Reading a minibinder interface, mutation by mutation

The target is a plasmid stabilization protein from Planctomycetota: MATVNRSARAQQDLEAILDYLDAQNPETVDRFALKFDQMCNLYAAHPHIGASAEAYATNLRHFTVWNYAIFYRPIPEGIEIIRIIHGARDLPNLFE

The starting design is a minibinder of 71 residues: MTKEELIAILKIIVEWAKEDGVKFDNVEEAFEYLKKEVNIQTGEEISDEEFYEIFKEVIPEEFFFSEEEEQ

The predicted pose of the binder on its target:
Amino acid sequence: MATVNRSARAQQDLEAILDYLDAQNPETVDRFALKFDQMCNLYAAHPHIGASAEAYATNLRHFTVWNYAIFYRPIPEGIEIIRIIHGARDLPNLFE
Amino acid sequence: MTKEELIAILKIIVEWAKEDGVKFDNVEEAFEYLKKEVNIQTGEEISDEEFYEIFKEVIPEEFFFSEEEEQ
């Protein structure tokens, strides 16, 4: 069974995104959460299919839900989500 | 990346399109839309030939055109 872990910072990222979506349009919160969970489970089962993000950090990969990039690292039994970032942000500064 | 892994991604993307009410005028439009979405999720540009192989296995003919045909 594949594992999806989230770093403390990724958990904070997720909470901020859900708060933002709730403020903009509460109806989107459940839709985002469902899509986020589906993709996390897919990538946990296939940790190496995500796009390489090694330009930003060692062994980092990512996938996308809506305009959010979900950065993760493969682990032996699945993945660990490292950050969840809106695609318009300056990515190099977020991993220093 | 294996064909099985690509099919798994494509199936989720198709499910999302259905849930979101995405409609296509023709098969070519669906092909290009879904190919673009797969490229985003893998960070690679899949060839038309490779994508067609998974597209034909995942996309039933009624997916986008199962609406009104009677009358």

The site on the target combines helical residues (R31, K35, Q38, M39, L42, Y43), a stretch of strand (H62, F63, T64) and loop residues (H46, I49, G50, A51, W66). The binder meets it mainly with its first helix, joined by Q41 from its second. All structures and binding effects described here are predicted by computation, and none is measured in a laboratory. Each round mutates the current lead, meaning the best binder so far, and is judged against it.

True or false: W16->K with T42->L strengthens binding. In the binder's first helix, W16 rests against target K35, M39 and V65 and hydrogen-bonds to target Q38, while T42 in the second helix grazes target I49, G50 and A51. False; predicted binding gets much weaker, and no reliable bound arrangement emerges. Replacing a broad ring with a positive charge beside target K35 is a plausible cause, but this round cannot separate the two mutations.

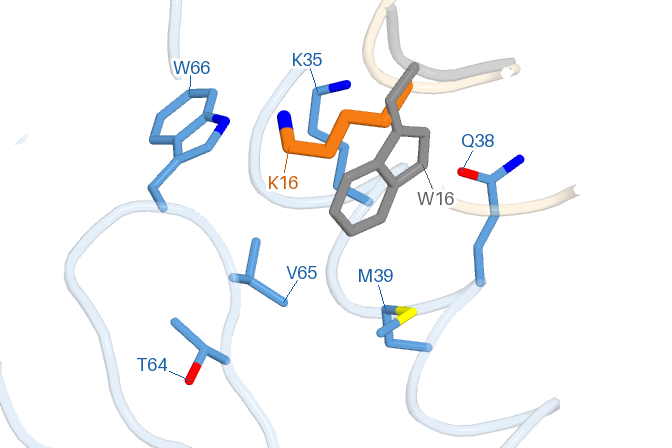
W16->K is laid onto the earlier pose near target K35, Q38, M39 and V65, with the old side chain gray, the new one orange and target residues blue. These views use one predicted model apiece and draw its polar contacts as dashes; a bond that most other predictions lack is treated as absent in the text.

What does D20->S do to binding? D20, in the binder's first helix, forms salt bridges with target R31 and K35. The mutation severely impairs predicted binding, and the binder cannot be placed with confidence. Serine is short and neutral, so the likely loss is the negative charge that complements this positive patch.

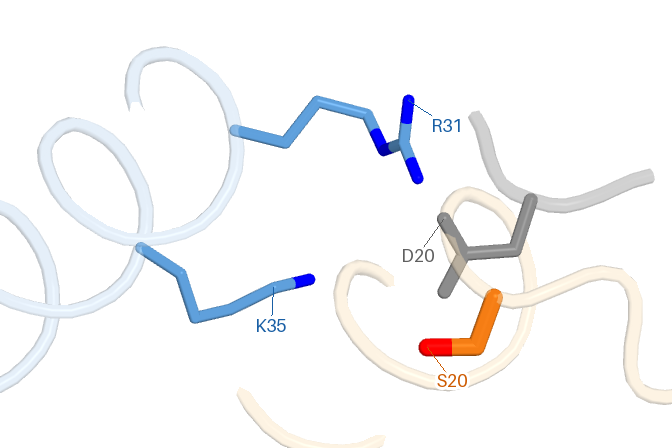
D20->S is shown with target R31 and K35.

Should I9->L go into the design? I9 sits in the binder's first helix, against target L42 and I49. Yes; it is predicted to boost binding, and this variant becomes the current lead. L9 lies against target M39 and L42, and binder I12 gains contact with target Q38. Leucine is as large as isoleucine but branches farther from the backbone, which may suit both the helix and this nonpolar surface.

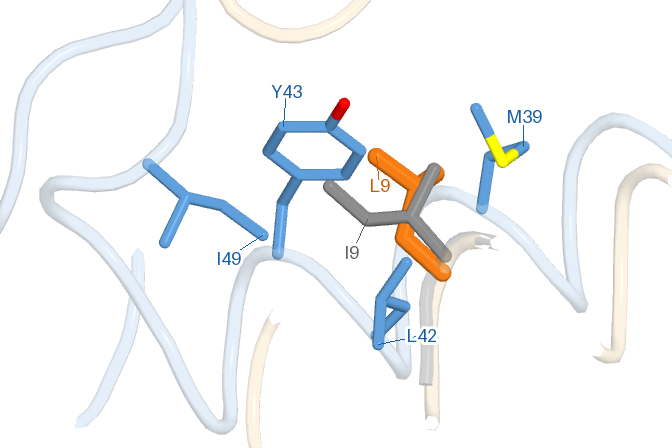
I9->L is shown with target M39, L42, Y43 and I49.

Does E19->D strengthen or weaken the complex? In the current lead, E19 reaches from the first helix to form a salt bridge with target K35. It does neither to any clear degree in the prediction, so E19 stays. The shorter aspartate only brushes K35, suggesting that this bridge is dispensable, at least while a negative charge remains nearby.

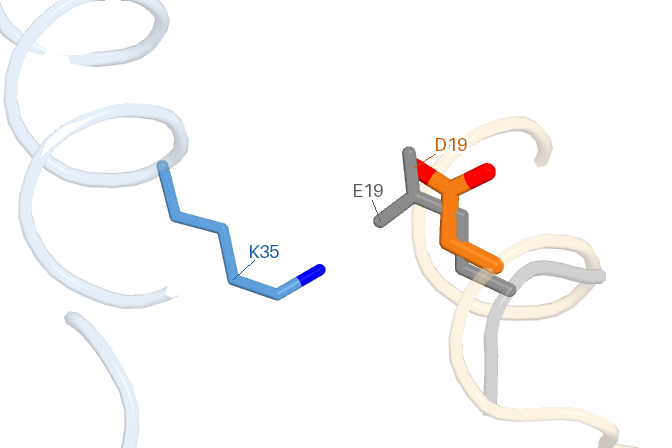
E19->D is shown with target K35.

How does a variant with L9->I and Q41->G fare against the current lead? Binder L9 contacts target M39 and L42. Binder Q41 leans on target M39, hydrogen-bonds through its backbone to target Y43, and bonds to the backbone and side chain of target T64. The variant is predicted to fare far worse, with no dependable pose. Since position 9 merely returns to its starting residue, suspicion falls on glycine, which has no side chain to reach T64 and may loosen the second helix.

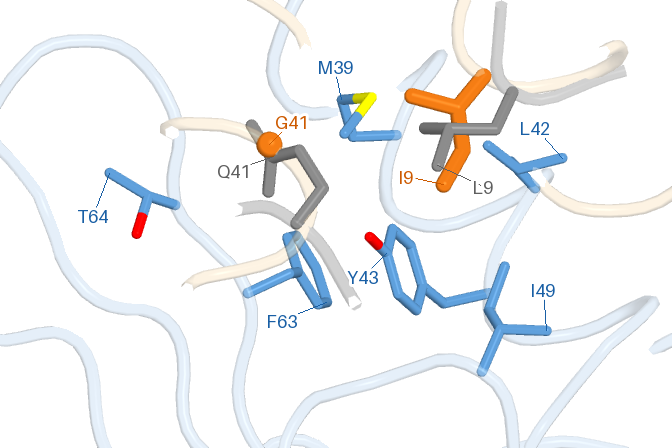
Q41->G and L9->I are shown with target M39, L42, Y43 and T64.

Suppose someone swaps in T42->V, where the binder's threonine skims the target loop at I49, G50 and A51. Would that be an upgrade? No, it is a predicted downgrade. Valine skims the same residues, so the contacts do not explain the result. The side chains are similar in shape, which hints that threonine's hydroxyl is useful here.

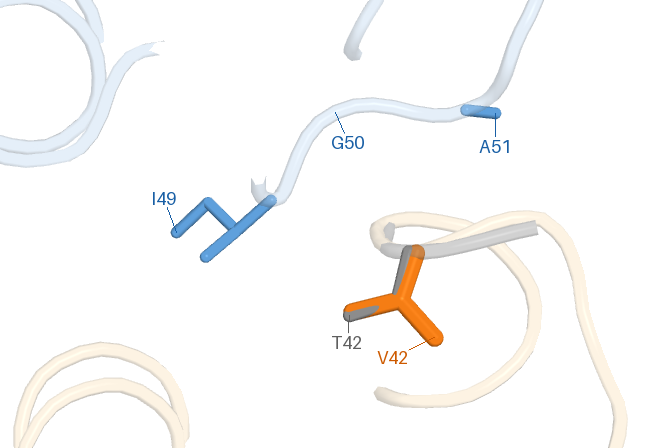
T42->V is shown with target I49, G50 and A51.

True or false: W16->H strengthens binding. The binder's tryptophan covers target K35, M39 and V65 and hydrogen-bonds to target Q38. False; modelled binding gets weaker, and the current lead keeps W16. Histidine retains the contacts with K35, M39 and Q38 and adds a backbone hydrogen bond to K35, but it misses V65, and binder I12 loses touch with Q38. In this setting, the smaller ring may leave the interface less well filled.

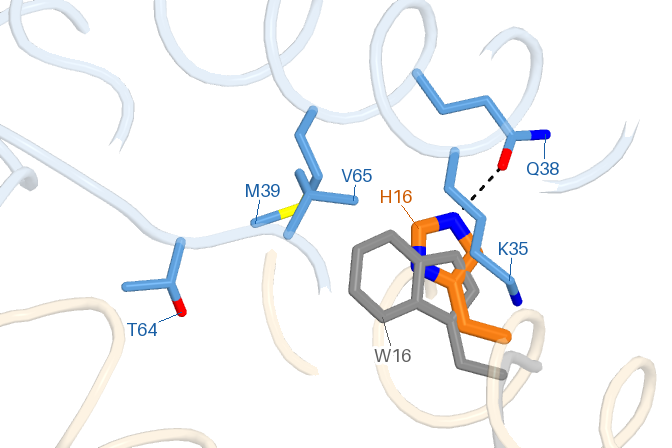
W16->H is shown with target K35, Q38, M39, T64 and V65.

What does L9->W do to binding? The binder's leucine nestles against target M39 and L42. The mutation greatly impairs computed binding and leaves no trustworthy pose to inspect. Tryptophan is probably too bulky for the space between the binder's helix and the target's.

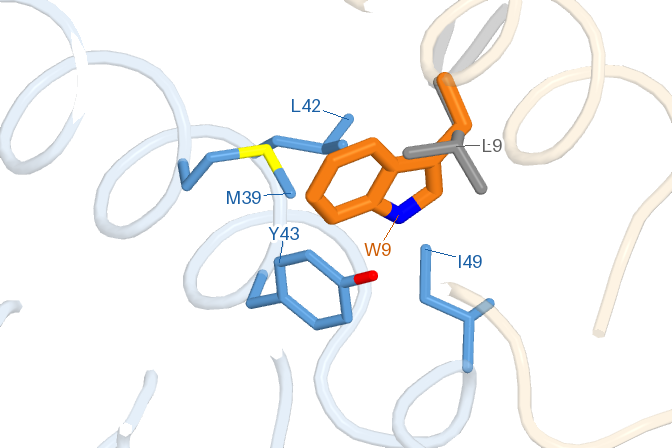
L9->W is laid onto the earlier pose beside target M39, L42, Y43 and I49.

Should L9->A, which puts a small side chain against the same target M39 and L42, go into the design? No; it is predicted to undermine binding badly, and the binder's placement is again uncertain. A lone methyl group probably cannot reach across the gap. Taken with isoleucine and tryptophan, this suggests that position 9 is sensitive to both size and shape.

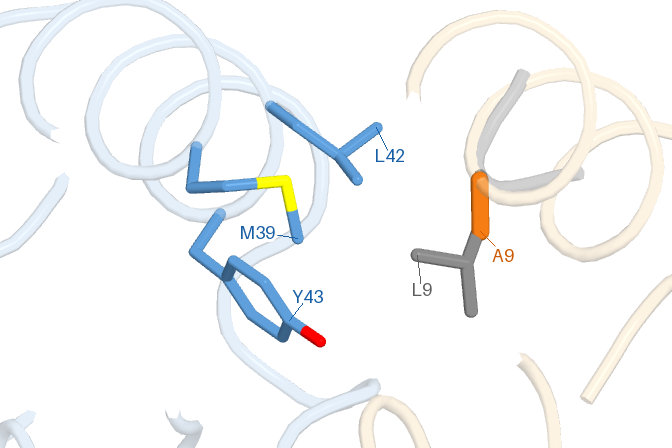
L9->A is shown with target M39, L42 and Y43.

Does E15->Y strengthen or weaken the complex? E15, on the binder's first helix, hydrogen-bonds to target Q38. The mutation weakens the modelled complex. Tyrosine makes only glancing contact with target L34 and Q38, and binder E19 loses its salt bridge to target K35. The ring seems to give up polar interactions while offering little packing in return.

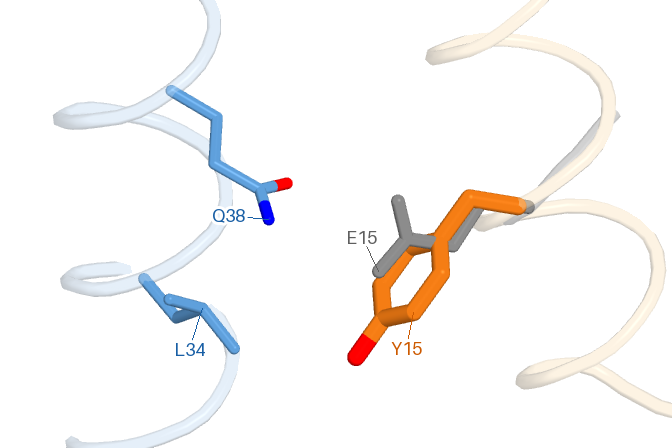
E15->Y is shown with target L34 and Q38.

How does W16->H fare when paired with Q41->N? Binder W16 touches target K35, Q38, M39 and V65, while binder Q41 touches target M39 and hydrogen-bonds to target Y43 and T64. The pair fares better in the prediction, and both mutations join L9 in the current lead.

H16 keeps tryptophan's partners except V65, and N41 keeps the hydrogen bonds while letting go of M39. Elsewhere, binder L9 gains contact with target Y43 and binder D20 gains a hydrogen bond to target W66, although binder I12 loses target Q38. Because W16->H alone is a setback, Q41->N accounts for the turnaround, perhaps because a shorter amide lets the binder sit closer. Whether it would also help alongside W16 is untested.

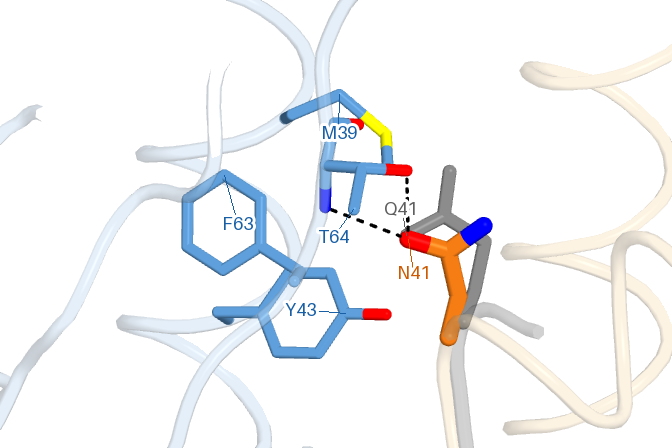
Q41->N is shown with target M39, Y43, F63 and T64.

Suppose someone swaps in M1->K and E19->R. Binder M1, in the opening loop, rests on target I49, and binder E19 pairs with target K35. Would that be an upgrade? No, it is a large predicted downgrade. K1 still touches I49 but lies near the positive target R61, while R19 lies against target L34 and K35 without the salt bridge. Charge repulsion is plausible at either place, and neither mutation can be blamed alone.

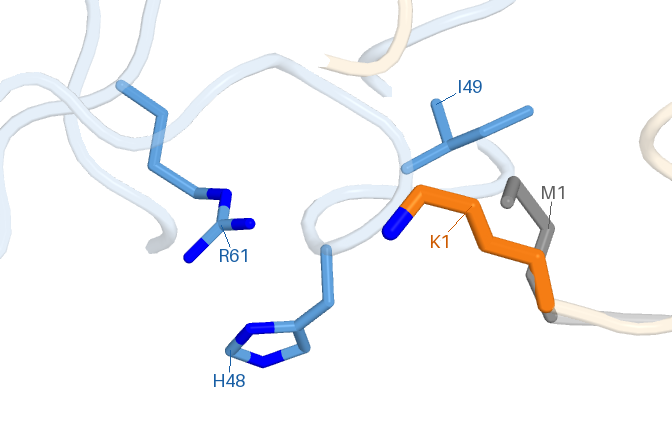
M1->K is shown with target H48, I49 and R61.

True or false: I13->L strengthens binding. I13 belongs to the binder's first helix and makes no lasting contact with the target. True; predicted binding improves, and L13 enters the current lead. Leucine only just reaches target M39, which hardly explains the gain. It may instead steady the helix or help position its neighbors.

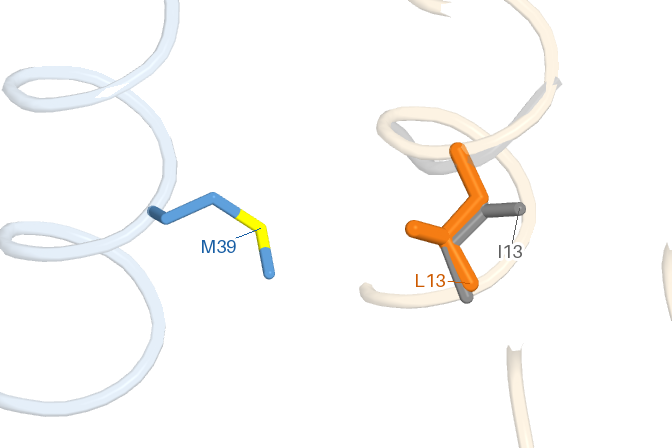
I13->L is shown with target M39.

What does E5->Q do to binding? Early in the binder's first helix, E5 hydrogen-bonds to target H46 and lies against both H46 and I49. The mutation sharply impairs predicted binding. The binder shifts, and Q5 has no steady partner on the target. Glutamine nearly matches glutamate in shape, so the missing negative charge is the likely cause.

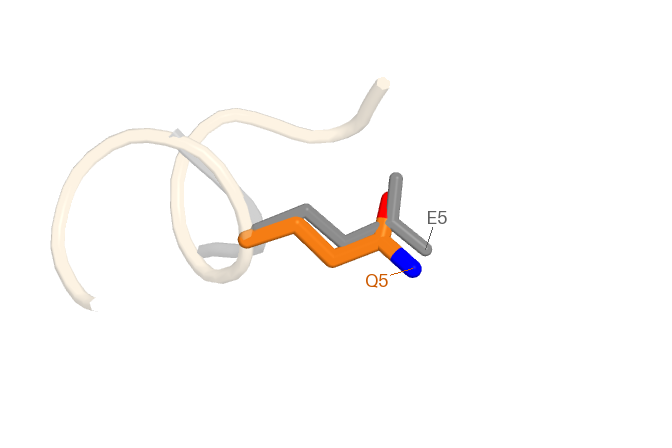
E5->Q is shown with the old binder laid onto the new pose, where no target residue is near enough to draw.

Should E5->Q go into the design together with K56->M? Binder E5 engages target H46 and I49, whereas K56, in the binder's third helix, has no regular target contact. No; the pair is expected to undermine binding severely. M56 stays off the interface, and this time Q5 keeps glutamate's hydrogen bond and packing. The contacts therefore do not account for the loss, though the charge at position 5 is again absent.

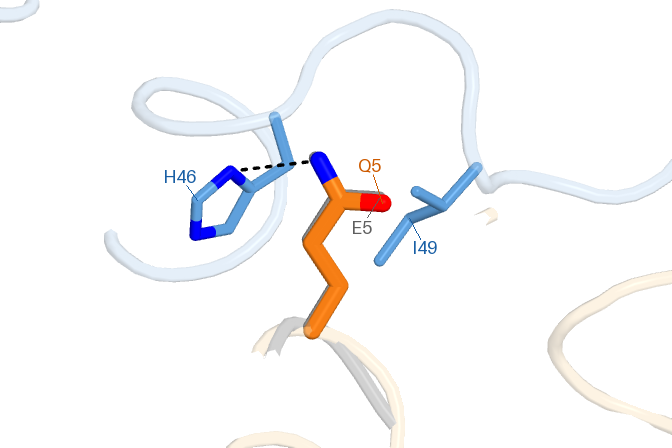
E5->Q is shown with target H46 and I49.

Does E5->Q with F65->D strengthen or weaken the complex? Binder E5 has the same target partners, H46 and I49, and F65 in the binder's fourth helix has no consistent one. The pair greatly weakens the computed complex. Q5 retains its contacts and D65 gains none, but the binder changes position. If lost charge is the trouble with Q5, adding a negative residue elsewhere does not make up for it here.

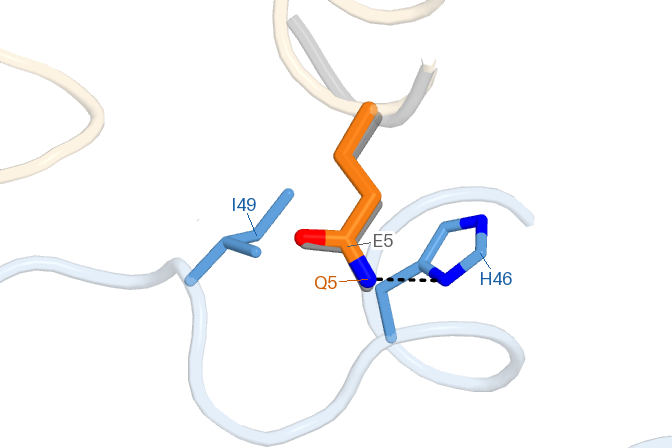
E5->Q is shown in this variant beside target H46 and I49.

How does I12->L fare against the current lead? I12, midway along the binder's first helix, presses on target M39 and L42. It is predicted to fare about equally, so I12 stays. Leucine keeps both partners and adds target Q38, while binder L9 loses contact with M39. The packing appears to be redistributed with no net gain.

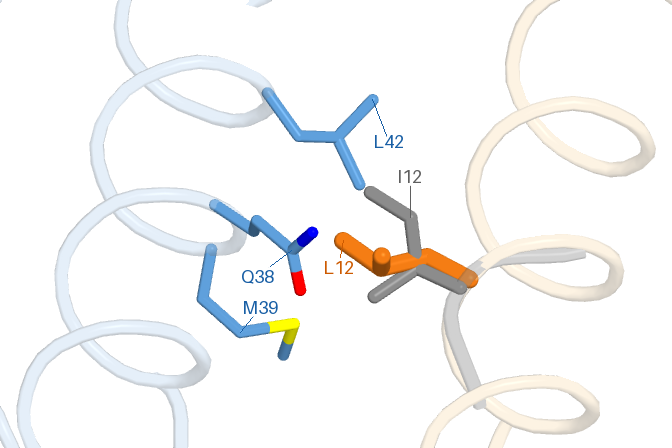
I12->L is shown with target Q38, M39 and L42.

Suppose someone swaps in E19->M and D20->A. Binder E19 forms a salt bridge with target K35, while binder D20 bridges to target R31 and K35 and hydrogen-bonds to target W66. Would that be an upgrade? No, it is a steep predicted downgrade, with no convincing bound pose. The effects cannot be separated, but stripping both acids from beside a positive patch is a likely cause, consistent with D20->S.

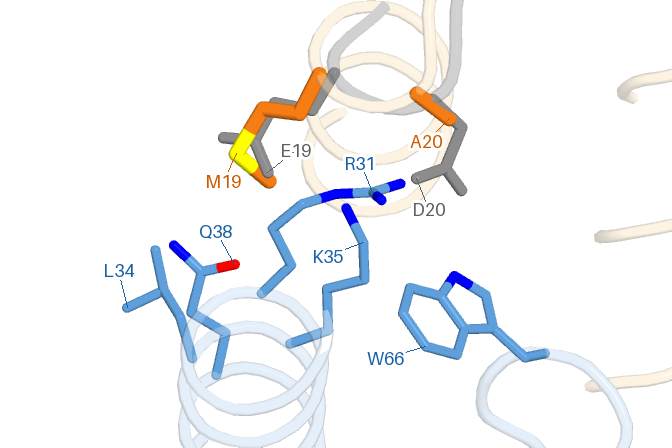
D20->A and E19->M are laid onto the earlier pose near target R31, L34, K35, Q38 and W66.

The best design overall carries I9->L, I13->L, W16->H and Q41->N. Its interface is modelled with confidence, and it is predicted to bind far better than the starting design. Its sequence is: MTKEELIALLKILVEHAKEDGVKFDNVEEAFEYLKKEVNINTGEEISDEEFYEIFKEVIPEEFFFSEEEEQ

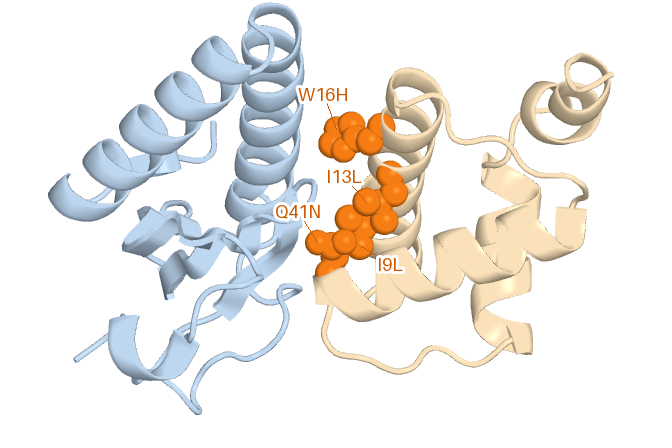
The whole final complex is shown with the target pale blue, the binder pale orange and the side chains that differ from the start as orange spheres.

For this target, the predictions favor a binder helix with a nonpolar middle and acidic residues toward both ends. In the middle, leucine at position 9 fits target M39, L42 and Y43, position 12 accepts isoleucine or leucine, and leucine is preferred at the more peripheral position 13. At one end, binder E5 meets target H46 and I49. At the other, binder D20 meets target R31, K35 and W66, with either acid serving at position 19.

The predictions also favor well-placed hydrogen bonds: binder E15 to target Q38, a ring at position 16 that bonds to Q38 while covering target K35 and M39, and a short amide at position 41 for target T64. Histidine at 16 is supported only in the company of N41. They argue against a much larger or smaller residue at 9, neutral replacements at 5 or 20, tyrosine at 15 and valine at 42. On the less direct evidence of paired mutations, they also discourage glycine at 41 and positive charges near target K35 or R61.